# A nanobody interface on a Caulobacteraceae nuclease

The surface covered by this nanobody (VHH) is formed by strands, loops and short helical stretches of a nuclease from Caulobacteraceae, and it mixes exposed hydrophobic side chains with polar groups. The target sequence may represent a single domain. All structures and binding outcomes here are computed, and none has been measured.

Target sequence: MVGALALMSFAGAAHAQSVCQGSAPSVGVEIHGPVLQVLDSERLCVALGATPDQWVEVRLAPEPLQKTSAYPANRGSLMAVAFAQNITCKIVGAEGGLPVATCKVDDQSVRALTRQPAAYTAGQAWR

Starting nanobody: QVQLQESGGGLVQAGGSLRLSCTYSGQTSGVFAVGWFRQAPGKERETVATILLIVGAAQYADAVKGRFTISRDNAKDTVYLEMNSLKPEDTAVYYCASRRRTGPPKSEVNWGQGTQVTVSS

In silico complex, binder last:
């Protein structure tokens, strides 16, 4: 995949394309691996193996309530929580062709962590 | 265990440049991310930049965006931090750390000993 080249070339604002080329896992499957890309406030690219056809894009499952927290979800918040982390996601559904997952970093919910200040989250992620 | 060694620190005038190196060794199979961090006296350690070794994607702290560049050389198990347009507030001990996958979902973090960067006005 040429995604790494595009990311390295500093091609301006068009960095939102997914580097993931893998097939969606079935509902009920749990996947693990490093987060290679955060595409927006909800979507992650998770590497299950060494090649792009083993990199799976997931959409984070909606969090009921608490959406009015002091730290609303956005791409920056998800970057602080998940980028370059080893993540665990359980596939709970599918929407628009993407698997929908509940995900954790170090046994803590990604959605819950994104409601914390970015500096606190970053400090916890490298412990 | 992964051992990390920083180098390239020193004294530099404001506006100057430095290049830090972080070489990691030991049980390096499974290392997938390296970060640069810094700690000034009396302050908490903060993230400066992180890089994902497989694809080279990087994230930077707002305070250093546009001035610092993290890069990797996977053949040498080395990550660099190029620091340009240095300011006195960049003065800190700079550390690198690695994250290595040890088993799903387990990973480990190992830290270097740090290198001093001092930016004089």
């Amino acid at each position: 995949m040429v995604g790494a080249l595009a990311l390295m070339s500093f091609a301006g604002a068009a960095h939102a394309q997914s580097v993931c080329q893998g097939s969606a896992p079935s509902v009920g499957v749990e996947i693990h691996g490093p987060v290679l890309q955060v595409l927006d406030s909800e979507r992650l690219c998770v590497a299950l193996g060494a090649t792009p056809d083993q990199w799976v894009e997931v959409r984070l499952a909606p969090e009921p309530l608490q959406k009015t927290s002091a730290y609303p979800a956005n791409r920056g918040s998800l970057m602080a929580v998940a980028f370059a982390q080893n993540i665990t996601c359980k596939i709970v559904g599918a929407e628009g062709g993407l698997p929908v997952a509940t995900c954790k970093v170090d046994d803590q919910s990604v959605r819950a962590l994104t409601r914390q200040p970015a500096a606190y989250t970053a400090g916890q992620a490298w412990r | 265990q992964v051992q990390l060694q920083e180098s390239g620190g020193g004294l530099v005038q404001a506006g100057g440049s430095l290049r830090l190196s972080c070489t990691y060794s030991g049980q390096t199979s499974g290392v997938f991310a390296v970060g640069w961090f810094r700690q000034a006296p009396g302050k908490e350690r903060e993230t400066v930049a992180t890089i994902l070794l497989i694809v080279g994607a990087a994230q930077y702290a707002d305070a250093v965006k546009g001035r610092f560049t993290i890069s990797r050389d996977n053949a040498k198990d080395t990550v660099y931090l190029e620091m340009n347009s240095l300011k006195p507030e960049d003065t800190a001990v700079y550390y690198c750390a690695s994250r290595r996958r040890t088993g799903p979902p387990k990973s480990e973090v190992n830290w270097g000993q740090g290198t001093q960067v001092t930016v004089s006005s």

Numbering is sequential along each chain and follows no antibody scheme. At the start, the binder's CDR2 lies over target L36, W55, M79, F83 and A84. CDR3 runs past target H32, Q85 and N86, and joins framework F37 and CDR2 T50 around target W126. Each variant is made from, and compared with, the best design so far.

## The CDR2 face and the CDR3 loop

The first variant is L52S/I54N/A97L. In CDR2, L52 packs against target L36, F83 and A84, and I54 against target W55, while CDR3 A97 touches target W126. Predicted affinity is lower, and no reliable binding mode emerges. Polar side chains probably cover the hydrophobic patch poorly, although crowding by L97 could also contribute.

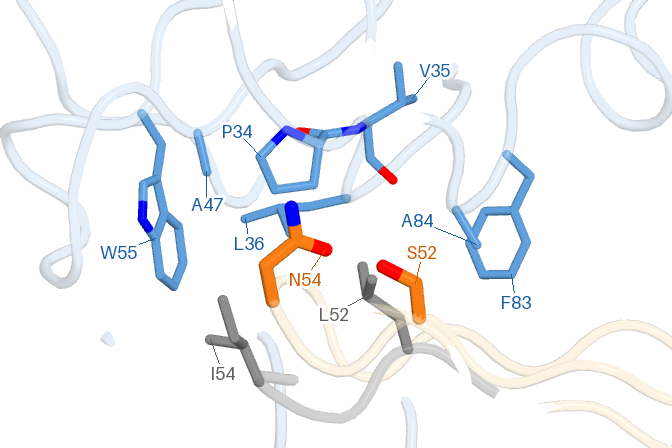
L52S and I54N overlaid on the earlier pose near target L36, W55, F83 and A84, with old side chains gray, new ones orange and target residues blue. These views use one predicted model apiece and draw its polar contacts as dashes; the text goes by what most predictions agree on, which may be fewer bonds.

G103L replaces a CDR3 glycine that has no persistent contact with the target. The result is a large predicted loss, with the binder's placement uncertain. Contacts do not explain this, but the loop may need a backbone conformation that glycine adopts more easily than other residues.

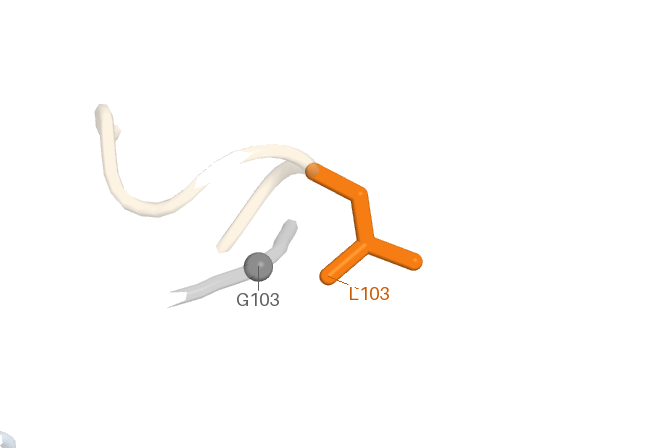
G103L, with no target residue close enough to be drawn.

S98D/R99F/P105V also alters CDR3. S98 grazes target W126, whereas R99 packs on target Q85 and W126 and hydrogen-bonds to Q85 and the A125 backbone. P105 rests on target H32 and makes a backbone hydrogen bond to N86. The calculation strongly disfavors the combination and finds no dependable pose. Phenylalanine cannot supply arginine's hydrogen bonds, which is one plausible cause.

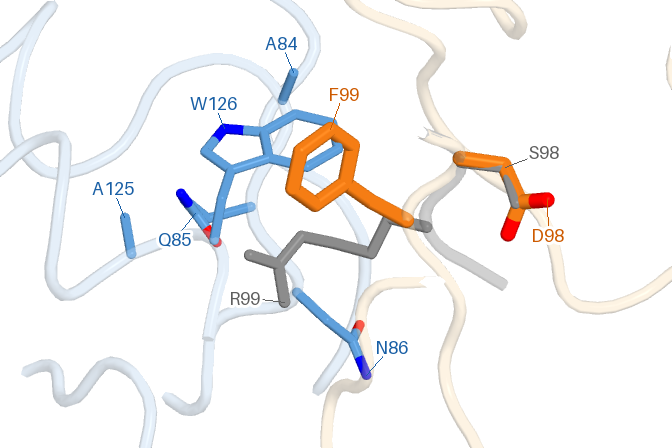
R99F and S98D overlaid on the earlier pose near target Q85, A125 and W126.

In A33N/A58D, CDR1 A33 lightly touches target A84 and W126, and CDR2 A58 brushes target F83. Predicted affinity is much lower, and the complex is poorly defined. Larger polar groups may be hard to accommodate beside these nonpolar residues, though the two changes cannot be separated.

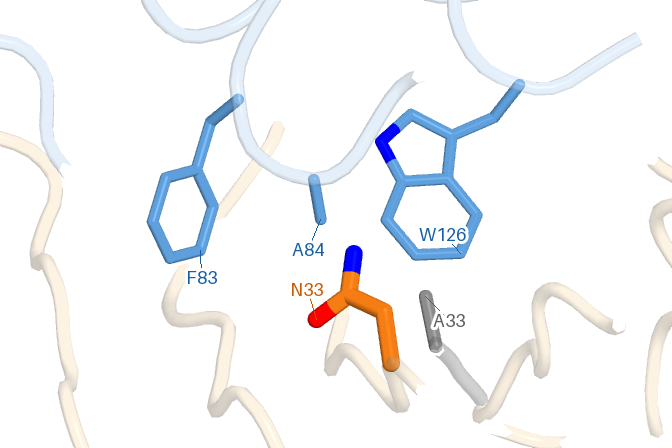
A33N near target F83, A84 and W126.

## The surface around target P34, L36 and W55

V55L/R101H/K106H spans CDR2 and CDR3. V55 packs on target W55, R101 skims the region around target P34 and N86, and K106 hydrogen-bonds to N86 through its backbone. The set is computed to be favorable and becomes the best design so far. L55 reaches target L36 as well as W55, H101 packs on P34, and H106 keeps the backbone bond. Broader hydrophobic coverage is a reasonable explanation, but no single change can be credited.

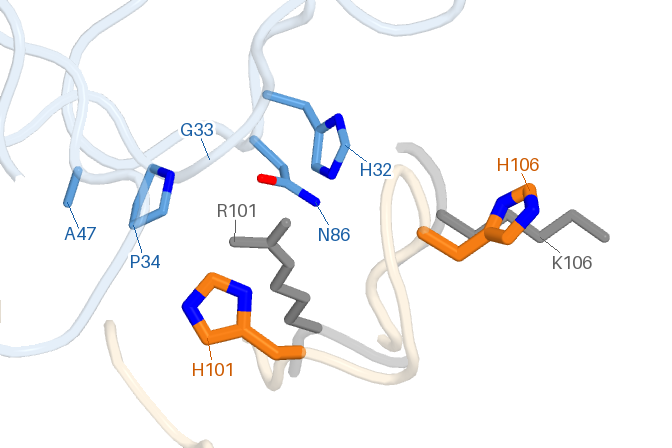
R101H and K106H near target H32, P34 and N86.

L52F/S98M enlarges both the side chain that sits on target L36, F83 and A84 and the one that grazes W126. A large predicted loss follows, without a credible pose. Both replacements are hydrophobic, so excess bulk at either position is a likely problem.

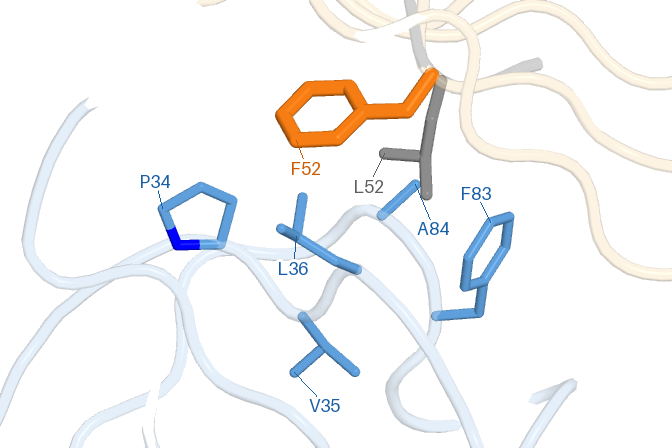
L52F near target L36, F83 and A84.

Next is F32L/L55P, where CDR1 F32 packs on target P34 and L55 on target L36 and W55. The pair is disfavored by the calculation. L32 only just reaches P34, P55 makes no lasting contact, and binder W111 loses a hydrogen bond to the target W126 backbone. The smaller side chains appear to leave hydrophobic surface uncovered.

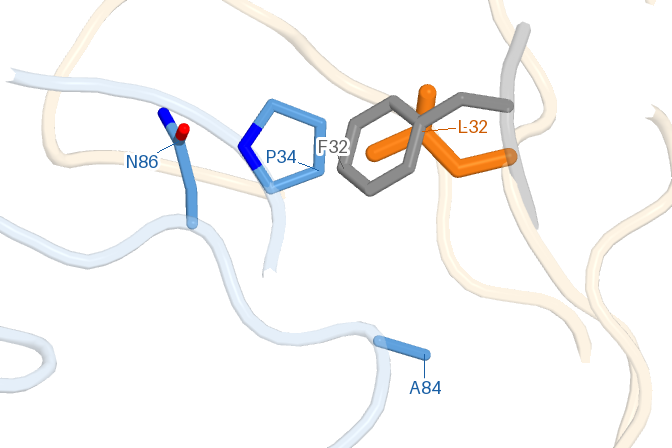
F32L near target P34, A84 and N86.

## The region of target Q85 and W126

S98L/R99W changes two CDR3 neighbors. S98 still has only slight contact with target W126. R99 packs on Q85 and W126 and now hydrogen-bonds to Q85 and the backbones of both A84 and A125. This variant is computed to be highly unfavorable, and its placement is unresolved. A rigid indole is unlikely to reproduce the spread of bonds made by a guanidinium group.

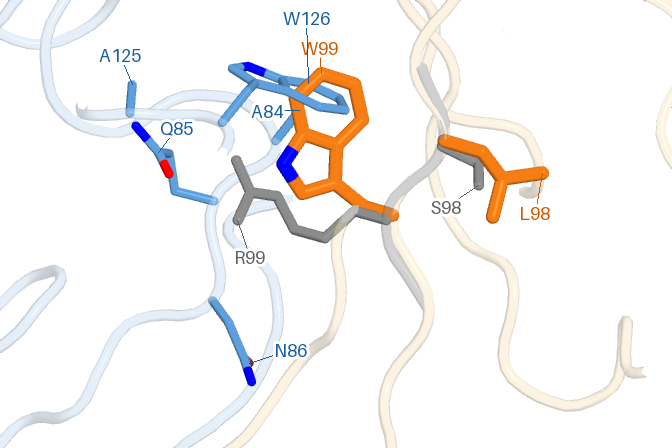
R99W and S98L overlaid on the earlier pose near target A84, Q85, A125 and W126.

R99Y changes only this arginine, with its links to target A84, Q85, A125 and W126. Predicted affinity is far lower, and no trustworthy complex is obtained. Here the loss belongs to position 99 alone. A ring with a hydroxyl apparently cannot replace a flexible side chain that donates hydrogen bonds in several directions.

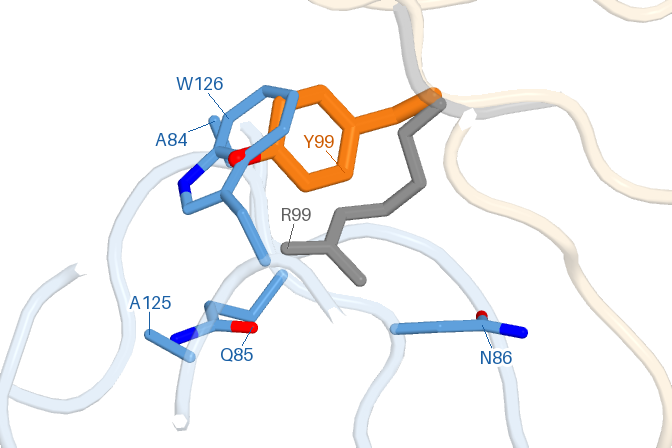
R99Y overlaid on the earlier pose near target A84, Q85, A125 and W126.

In F32L/H101V/V109E, F32 and H101 both rest on target P34, and CDR3 V109 lies against target W126 and R127. The calculation gives a large predicted loss, and the binder shifts. L32 moves to target L36, V101 scarcely touches P34, and E109 keeps W126 but forms no salt bridge with R127. Binder R99 gains packing on A84 but loses its bond to Q85, while CDR2 loses contacts with F83 and A84. Reduced packing on P34 may be what lets the binder slide.

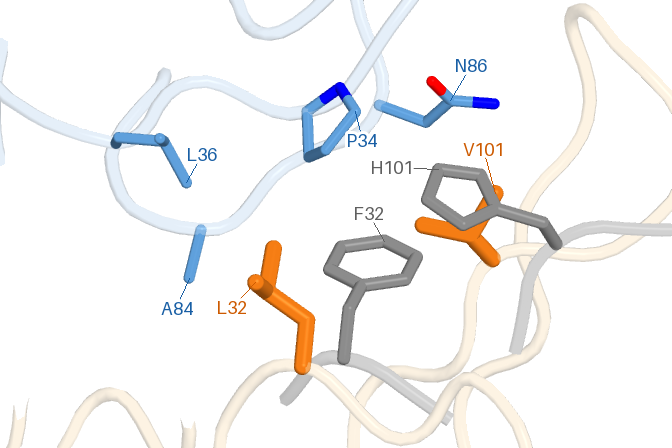
F32L and H101V near target P34, L36, A84 and N86.

R99L/H106I replaces the arginine bonded to target A84, Q85 and A125, along with the histidine whose backbone binds N86. The pair is strongly disfavored, and the prediction settles on no clear pose. Isoleucine could in principle keep a backbone bond, so leucine's lack of side-chain donors is the likelier cause.

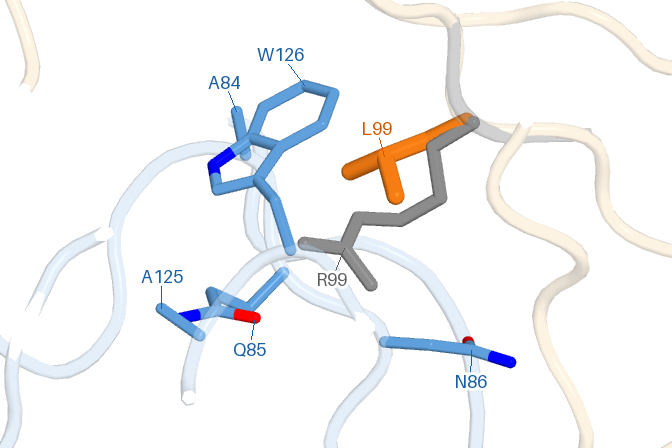
R99L overlaid on the earlier pose near target A84, Q85, A125 and W126.

L52M/R99G/P104R affects L52 on target L36, F83 and A84, R99 between Q85 and W126, and P104 against target H32. Predicted affinity is again much lower, with no reliable placement. Glycine removes all of the arginine's side-chain interactions, which may be enough to account for the result and leaves the other changes hard to judge.

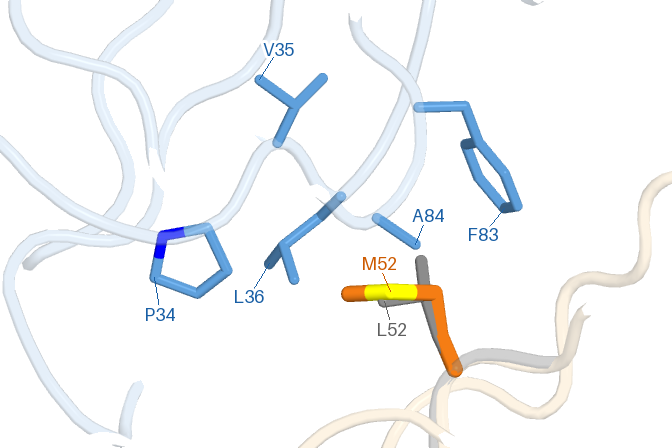
L52M overlaid on the earlier pose near target L36, F83 and A84.

## The edge at target H32 and N86

H101R/P105K restores the starting residue at 101, where histidine packs on target P34. It also replaces the proline that touches target H32 and bonds to N86 through its backbone. This brings a large predicted gain, and the variant becomes the best design so far. K105 keeps the H32 contact and forms a salt bridge with target E30, while R101 packs on N86 and hydrogen-bonds to it. The backbone bond to N86 passes to binder P104, F32 gains target A84, and V109 loses R127. The new charge pair is an attractive explanation, although R101, which only skimmed the target in the starting design, may share the credit.

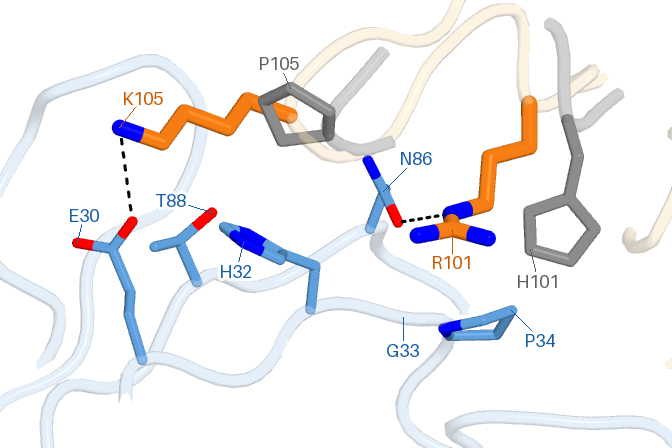
P105K and H101R near target E30, H32, P34 and N86.

F32V/R101K/G103S changes three residues near target N86. F32 now packs on P34, A84, Q85 and N86, R101 hydrogen-bonds to N86, and G103 brushes it. The combination is computed to be very unfavorable, leaving the pose uncertain. Lysine preserves the charge, but its different bonding geometry, the missing aromatic ring or a stiffer loop could each be responsible.

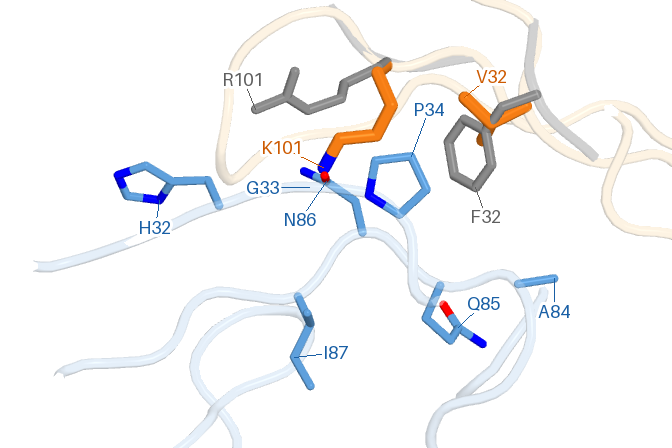
F32V and R101K overlaid on the earlier pose near target P34, A84, Q85 and N86.

F32L/R101M substitutes aliphatic side chains for the same ring on target P34 and A84–N86 and the arginine bonded to N86. Predicted affinity is far lower, and the binder repositions. L32 meets target L36 and A50, and M101 meets P34, G49 and A50. Binder T47 and T50 pick up target F83, but L52 leaves F83 and A84 for V19, and I54 leaves W55. These new contacts apparently fail to compensate for the original fit.

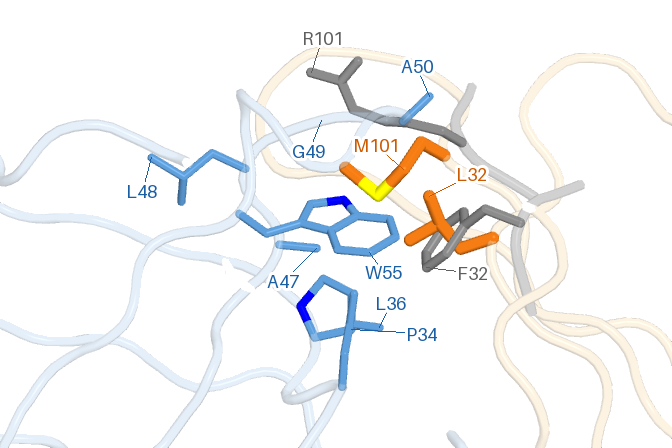
F32L and R101M, with the old binder overlaid on the new pose, near target P34, L36, G49 and A50.

F32P/S107A again replaces the ring on target P34 and A84–N86, together with a CDR3 serine that barely reaches N86. A large predicted loss results, and no convincing complex forms. Since the serine contributes little contact, lost aromatic packing or proline's constraint on CDR1 is the more probable cause.

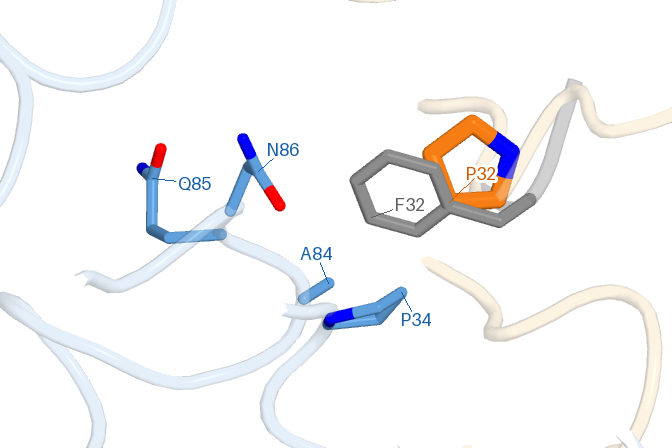
F32P overlaid on the earlier pose near target P34, A84, Q85 and N86.

## The patch at target L36, F83 and A84

L52V shortens the CDR2 side chain that packs on target L36, F83 and A84. Predicted affinity is higher, and the change is kept. V52 retains those contacts, while binder A33 gains packing on target A84, F37 on A122 and I54 on L36. A compact hydrophobic residue seems to let its neighbors sit closer, consistent with the predicted losses in variants carrying larger or polar residues here.

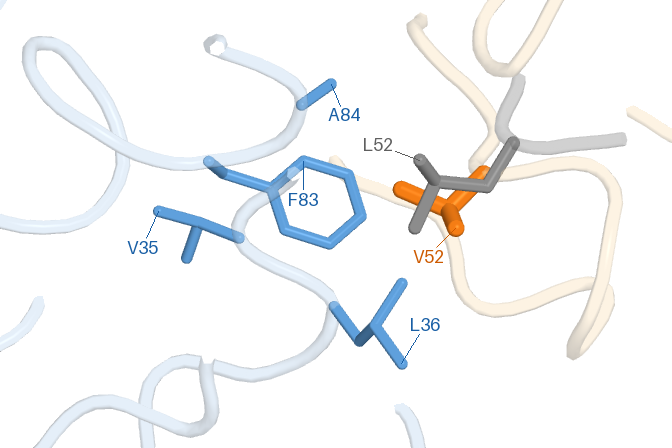
L52V near target V35, L36, F83 and A84.

## The whole interface

The best design overall carries L52V/V55L/P105K/K106H, with position 101 back to arginine. Its interface is modelled with confidence, and its predicted affinity is much higher than that of the starting nanobody.

Final nanobody: QVQLQESGGGLVQAGGSLRLSCTYSGQTSGVFAVGWFRQAPGKERETVATIVLILGAAQYADAVKGRFTISRDNAKDTVYLEMNSLKPEDTAVYYCASRRRTGPKHSEVNWGQGTQVTVSS

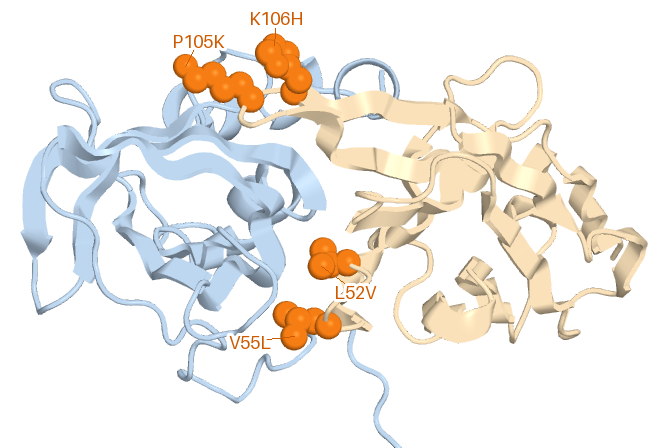
The final complex, with the target pale blue, the binder pale orange and side chains that differ from the start shown as orange spheres.

The predictions favor close hydrophobic packing flanked by specific polar bonds. In CDR2, they favor a compact valine at 52 on target L36, F83 and A84, with aliphatic residues at 54 and 55 covering L36 and W55. In CDR1, they favor phenylalanine at 32 across target P34 and A84–N86. Every variant replacing it is disfavored, although each also carries other changes.

In CDR3, the clearest preference is for arginine at 99, bonded to target Q85 and the A84 and A125 backbones. It lies against target W126, which binder F37, T50, A97, V109 and W111 also surround. Lysine at 105 opposite target E30 and arginine at 101 beside N86 are favored as a pair.

The predictions argue against replacing R99 or G103, even though the glycine hardly touches the target. With less certainty, because the changes come in groups, they also discourage polar residues on the hydrophobic CDR2 face and added bulk at binder positions 33, 52 and 98.